Q: The target is a carrier domain-containing protein from Bacteroidota, and the binder is a 94-residue minibinder.

Target sequence: MTKDEIKAEIKGVIEPYVMQKELLDNLSDEIQLIGDLKINSAHVVDIVLDIEEKYDITIDDESINKMNTIGEAIEVILEKMKKD

Starting design: SFTEAEVMAVFKAILRAVRRIARRHGVDISAVGSGDQPDVLDLTLRVRSSLRIVEEVEDAVLRELPDHEVSFETEPAPDDPGVYILRIRILKPQ

A model of the two together, with the target as the first chain:
């Protein structure tokens, strides 16, 4: 899958947790899950678990700590998908 | 104090177990709040089911966190009689 395809799917996964929906219209790679989108820590975990199920991948705790922005989340997903 | 990595690991362990229970029984369990302080984590769940399911969630949390001190508070949701609010408090050992 391409980065653009993953970004579009992530948008759908995070939408239920985003307060300011306008940010979803132009979801740049630099947007922060907690700082900009105001997603709380428990919901970040829910998002990670949804992603693991969606792509049949495992995102370890170290990788979660790297997923601070949309771009970083995409890169983690791409990396985990390569390793099967 | 809990580090950010420890907070995420604890929440992941709990929420993974909770999702397994919800799926097994076909019931709705959702996280509605969380908090962290230097030595204390809080997680609040809405359980749309019976007290038996709440007890199963509590047992699963204890199994996932054998090295932490964990306490629970359960109350009926004020405006929703089919729902229980389960508050989970996790302490980091001193």
């Amino acid at each position: 899958m391409t980065k653009d395809e993953i970004k579009a799917e992530i948008k759908g996964v995070i939408e239920p947790y985003v307060m300011q929906k306008e940010l979803l219209d132009n979801l740049s790679d630099e947007i922060q899950l907690i700082g900009d989108l105001k997603i709380n820590s428990a919901h970040v975990v829910d998002i990670v678990l949804d992603i693991e199920e969606k792509y049949d991948i495992t995102i370890d705790d170290e990788s979660i700590n790297k997923m601070n922005t949309i771009g970083e989340a995409i890169e983690v997903i791409l990396e985990k998908m390569k390793k099967d | 104090s809990f580090t950010e990595a420890e907070v995420m690991a604890v929440f992941k362990a709990i929420l993974r177990a909770v999702r397994r229970i919800a799926r097994r029984h076909g019931v709705d369990i959702s996280a509605v709040g969380s908090g962290d302080q230097p030595d204390v984590l809080d997680l609040t769940l809405r359980v749309r089911s019976s007290l038996r399911i709440v007890e199963e969630v509590e047992d699963a949390v204890l199994r996932e966190l054998p090295d932490h001190e964990v306490s629970f508070e359960t109350e009926p949701a004020p405006d929703d009689p089919g729902v229980y609010i389960l508050r989970i408090r996790i302490l980091k050992p001193q």

How does this design sit on the target?

A: Mainly through its first helix. Binder M8, F11, K12 and L15 cover a patch made of target S41, A42, V45, L49 and I64. Binder K12 and R16 form salt bridges with target E52, and R19 with target D46 and D50. On the binder's first strand, the backbone of A31 hydrogen-bonds to target H43. All structures and outcomes here are computed predictions, untested by experiment.

Q: What does R to Y at binder position 19 do?

A: It is predicted to weaken binding. R19 pairs with target D46 and D50, hydrogen-bonds to the D46 backbone and rests against L49. The mutant has no reliable pose, so its contacts are unknown, but a neutral tyrosine cannot replace those salt bridges.

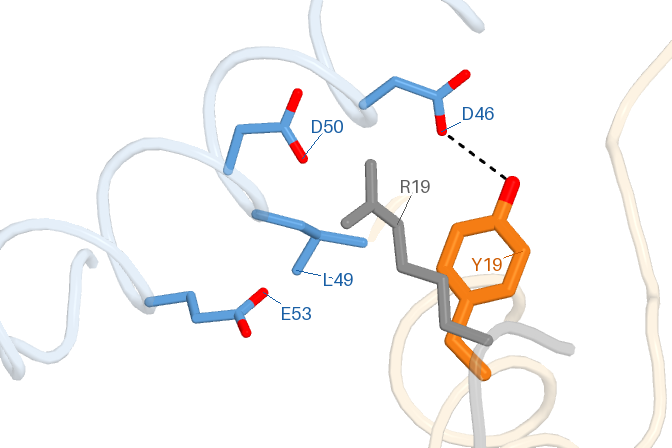
R to Y at position 19, with the old side chain gray, the new one orange, and target D46, L49, D50 and E53 blue. In every panel, a dashed line is a polar contact in that particular model; a bond that most other predictions lack is treated as absent in the text.

Q: And A to E at position 9 with R to Q at position 19?

A: This mutant scores far below the running best, still the starting design, and cannot be placed with confidence. Glutamine removes the charge facing target D46 and D50, while glutamate adds an acid where A9 grazes target D61. Either could contribute.

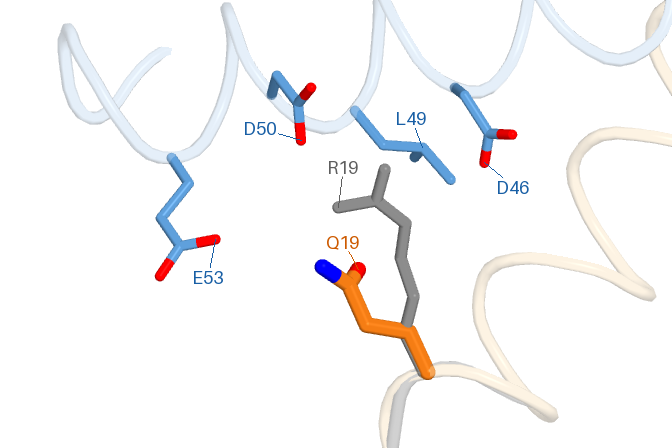
R to Q at position 19, overlaid on the earlier design's pose, near target D46, L49, D50 and E53.

Q: What about L to F at position 15 with S to D at position 34?

A: The pair is predicted to be harmful. L15 lies against target A42 and V45, and S34 skims target N40, S41 and A42. The new arrangement is uncertain. A ring may crowd the leucine's site, or aspartate may sit poorly beside an acidic target.

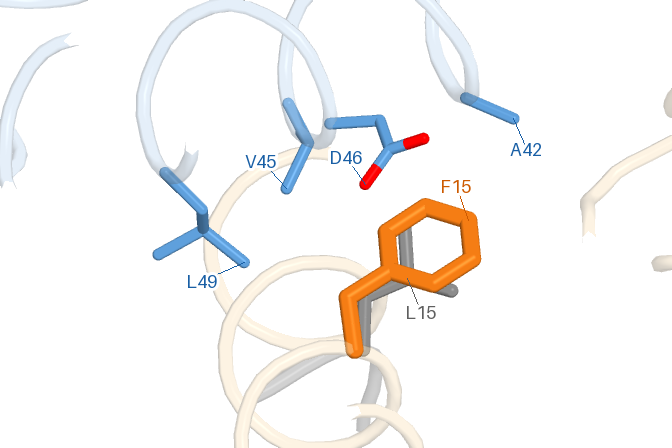
L to F at position 15, beside target A42, V45, D46 and L49.

Q: Suppose L to F at position 15 comes with R to M at position 19.

A: That mutant is predicted to bind much more weakly, with no dependable pose. Methionine is long and flexible like arginine but offers no charge to target D46 and D50. That loss plausibly adds to any crowding by the ring at target A42 and V45.

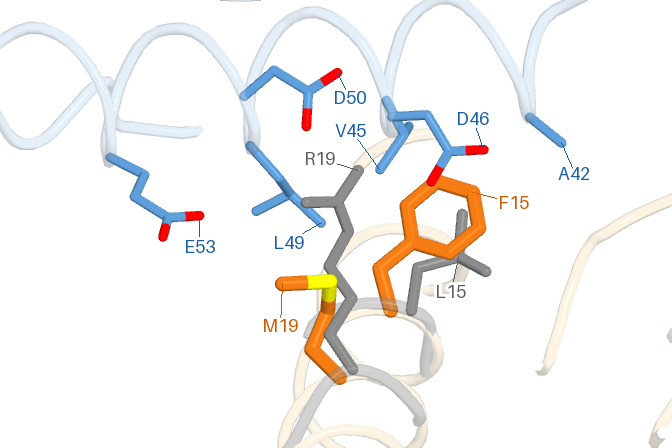
L to F at position 15 and R to M at position 19, overlaid on the earlier pose, with target A42, V45, D46 and D50.

Q: How do R to H at position 19 and D to R at position 59 fare?

A: Together they score far below the running best. The pose is unresolved, but histidine, shorter and mostly neutral, is unlikely to bridge target D46 and D50. Binder D59, on the second helix, has no lasting target contact, so contacts say little about its part.

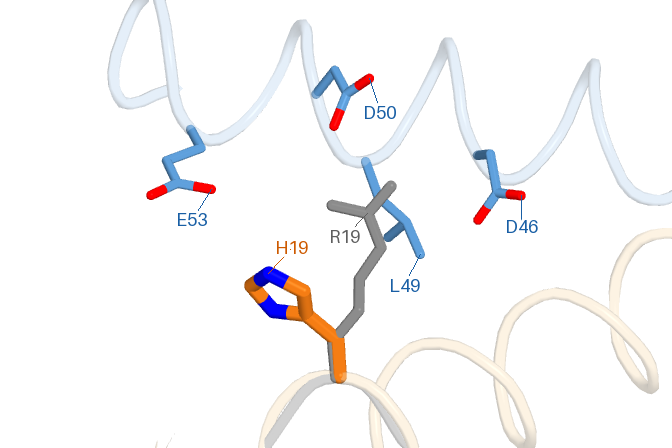
R to H at position 19, placed on the earlier pose, facing target D46, L49, D50 and E53.

Q: What happens with L to W at position 15?

A: It is predicted to destabilize the complex greatly. Leucine fits against target A42 and V45, whereas the tryptophan mutant finds no clear placement. As the only mutation, it suggests this site has too little room for so large a ring.

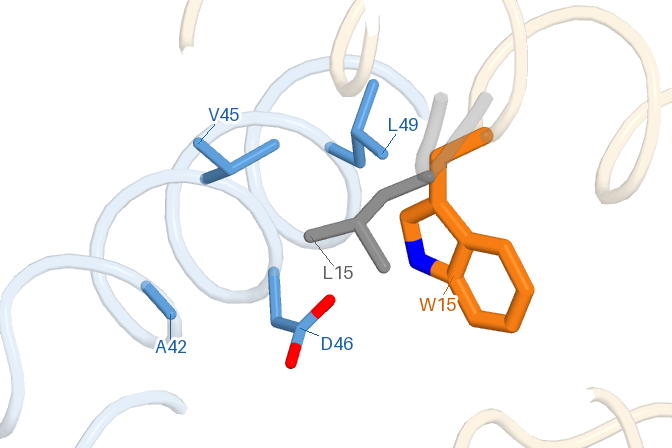
L to W at position 15, with target A42, V45, D46 and L49.

Q: And R to L at position 19?

A: The mutant scores below the running best. Leucine could in principle touch target L49 as arginine does, though no trustworthy pose shows this. It cannot pair with target D46 or D50, so a hydrophobic side chain alone seems insufficient here.

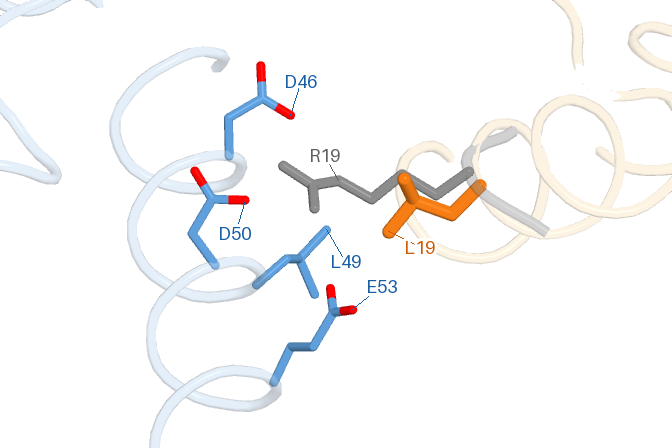
R to L at position 19, laid over the earlier pose, near target D46, L49, D50 and E53.

Q: What of A to Q at position 31 with L to F at position 43?

A: They are predicted to weaken binding. Binder A31 makes a backbone hydrogen bond to target H43, and binder L43 just brushes target A42. Larger side chains might shift these strands, but the mutant's pose is uncertain and neither mutation can be singled out.

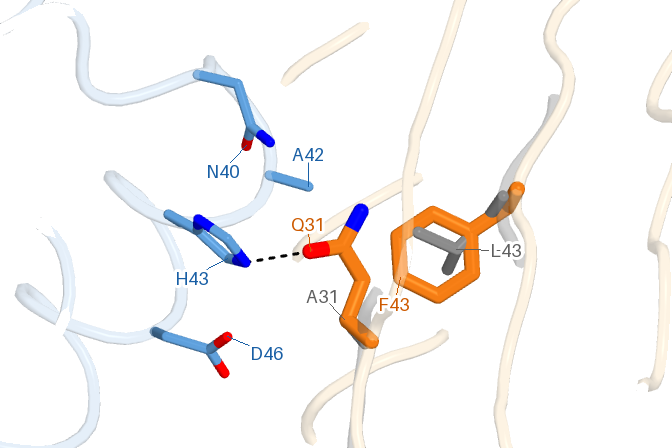
A to Q at position 31 and L to F at position 43, with target N40, A42, H43 and D46.

Q: What does M to Y at position 8 do?

A: This mutant is predicted to bind much more tightly and becomes the running best. Methionine touches target S41 and I64; tyrosine keeps both and adds V44, V45 and N65. Binder A9 also settles against target D61. The broad ring with its polar tip probably covers this mixed polar and hydrophobic surface more fully.

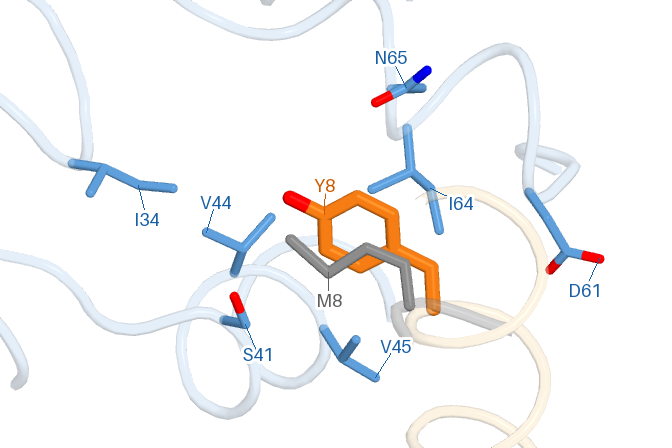
M to Y at position 8, among target S41, V44, V45, I64 and N65.

Q: How about E to I at position 4 with L to M at position 15?

A: The pair scores far below the new running best. Position 4 only grazes target N65 either way, while M15 keeps target V45 but loses A42. Binder Y8 also shifts, leaving target S41, V44 and N65 for V48, D61 and a hydrogen bond to the I59 backbone. Leucine's branched shape may help seat the helix, although the effect of I4 cannot be separated.

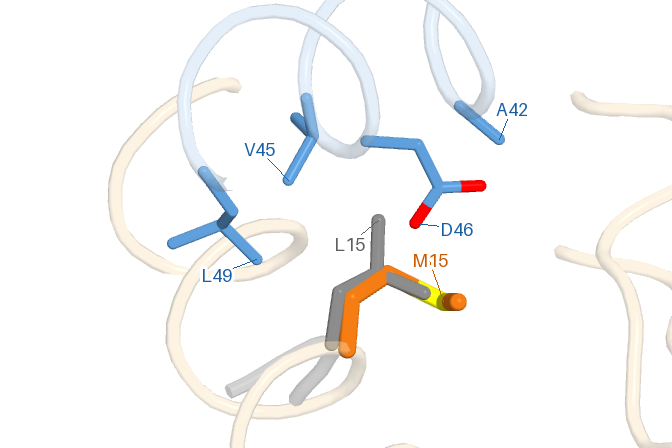
L to M at position 15, next to target A42, V45, D46 and L49.

Q: And A to V at position 5 with D to E at position 36?

A: They are predicted to strengthen binding, and both join Y8 in the running best. Where alanine hardly reaches target D61 and E62, valine presses against both and N65. The longer glutamate turns a glancing contact with target S41 into a hydrogen bond. Extra reach at either site may explain the gain, despite a lost hydrogen bond from binder S34 to the backbone of target A42.

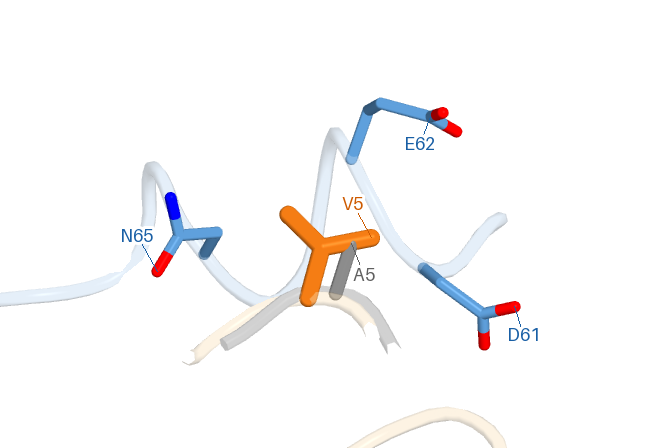
A to V at position 5, with target D61, E62 and N65.

Q: What comes of E to M at position 4 with T to V at position 74?

A: This pair is predicted to be helpful, and both are carried forward. M4 only skims target S41 and N65, much as E4 skims N65, and position 74, on the third strand, has no steady contact before or after. Binder S34 now rests on target A42 and regains the hydrogen bond to its backbone. Removing an acid near an acidic target could help, as could valine's preference for strands, but the mutated residues' own contacts do not explain the gain.

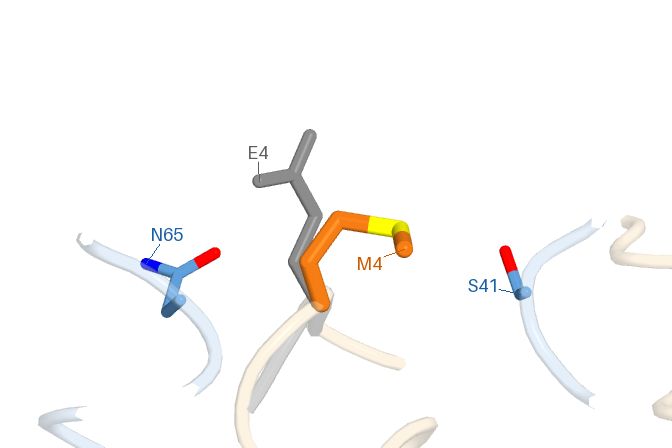
E to M at position 4, near target S41 and N65.

Q: What about L to N at position 15 with S to D at position 34?

A: The combination is predicted to be very harmful, and no pose is convincing. Asparagine puts a polar group where leucine meets target A42 and V45. Aspartate replaces the serine that hydrogen-bonds to the A42 backbone, so both mutations may disturb the same small patch.

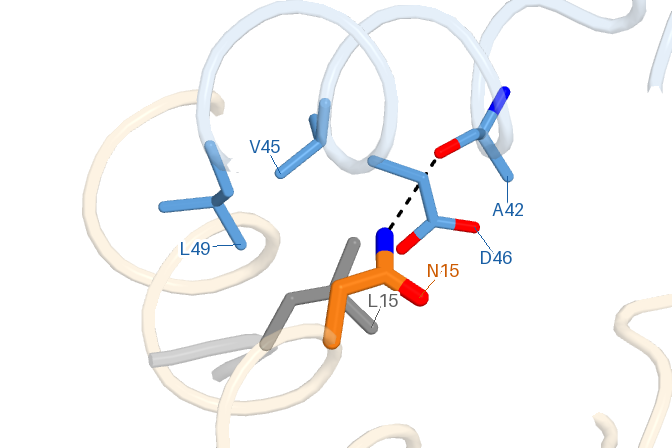
L to N at position 15, beside target A42, V45, D46 and L49.

Q: How does A to K at position 9 fare?

A: It scores far below the running best. Like alanine, lysine lies against target D61, but no salt bridge appears despite their opposite charges. Binder V5 loses target E62 and N65, and Y8 loses N65 while picking up V45, a contact that comes and goes between designs. The longer side chain may displace this end of the helix.

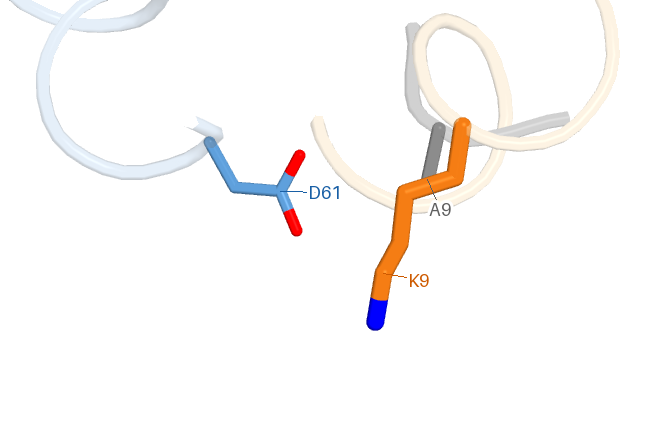
A to K at position 9, with target D61.

Q: And M to Q at position 4 with L to D at position 15?

A: This mutant is predicted to bind far more weakly, and its placement is uncertain. M4 has only faint contact with target S41 and N65, whereas L15 covers the nonpolar A42 and V45. Burying a charge there is the likelier cause, though the mutations come together.

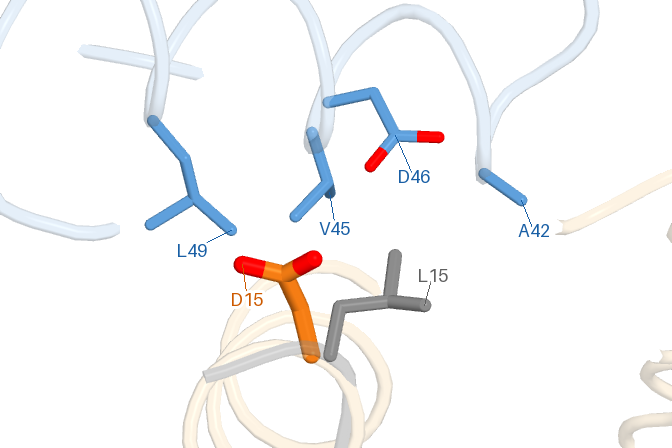
L to D at position 15, overlaid on the earlier pose, with target A42, V45, D46 and L49.

Q: What does V to T at position 7 do?

A: It is predicted to be harmless, scoring about level with the running best, which keeps valine. V7 just brushes target S41 and threonine makes no lasting contact, so there seems little to lose.

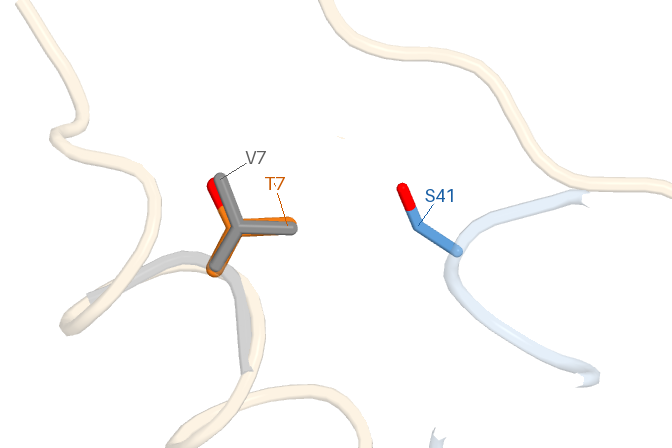
V to T at position 7, near target S41.

Q: And V to A at position 5?

A: It is predicted to weaken binding, so valine stays. Valine sits against target D61, E62 and N65, which alanine scarcely reaches. Because E36 remains, this reversal isolates position 5 and indicates that valine contributes on its own.

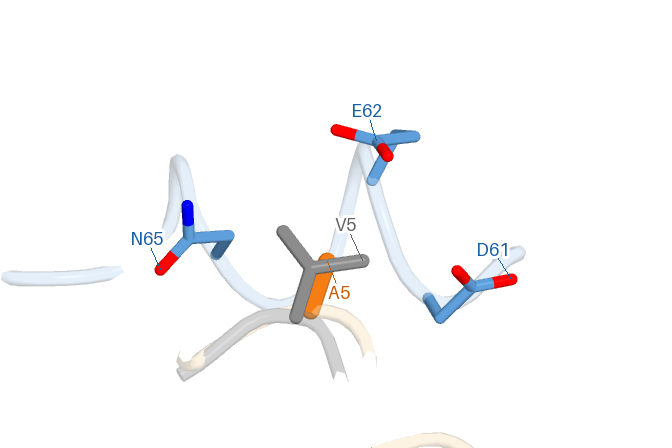
V to A at position 5, facing target D61, E62 and N65.

Q: What about R to D at position 52 with E to Q at position 58?

A: The mutant scores about the same as the running best and is not kept. Both positions lie on the binder's second helix, without steady target contact before or after, which probably explains why the charge changes are tolerated.

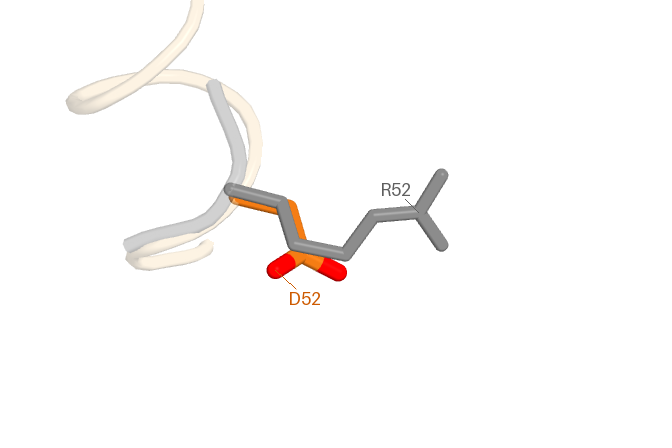
R to D at binder position 52, with no target residue close enough to draw.

Q: Which design is best overall?

A: The one with E to M at position 4, A to V at 5, M to Y at 8, D to E at 36 and T to V at 74. It scores far above the start, and its interface is predicted with confidence.

Its sequence: SFTMVEVYAVFKAILRAVRRIARRHGVDISAVGSGEQPDVLDLTLRVRSSLRIVEEVEDAVLRELPDHEVSFEVEPAPDDPGVYILRIRILKPQ

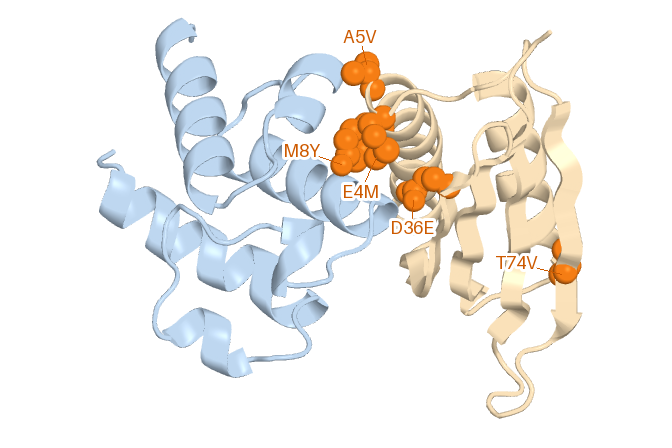
The whole final complex, with the target pale blue, the binder pale orange and side chains that differ from the start as orange spheres.

Q: So what does this target want from a binder?

A: The predictions favor a helix that fits closely over the target's hydrophobic patch and offers positive charge to the acids beside it. At one end, they favor tyrosine at position 8, spread over target S41, V44, I64 and N65, valine at 5 against D61, E62 and N65, and a small alanine at 9. In the middle, F11 and a leucine at 15 cover target A42 and V45. K12 pairs with target E52, R16 lies on L49, and arginine at 19 bridges D46 and D50. From the first strand, A31, S34 and E36 add hydrogen bonds to target H43, A42 and S41.

The case for F11, K12 and R16 rests on modelled contacts alone, and M4, E36 and V74 gain only as members of pairs. Position 7 and the two second-helix positions 52 and 58 tolerate the changes tried.

The predictions disfavor trading R19 for a neutral residue, or L15 for an aromatic, polar, charged or unbranched one: every such mutant scores lower, though many carry a second mutation. They also disfavor shrinking V5 or placing lysine at 9. Even on this acidic target, positive charge appears useful only where the side chain fits.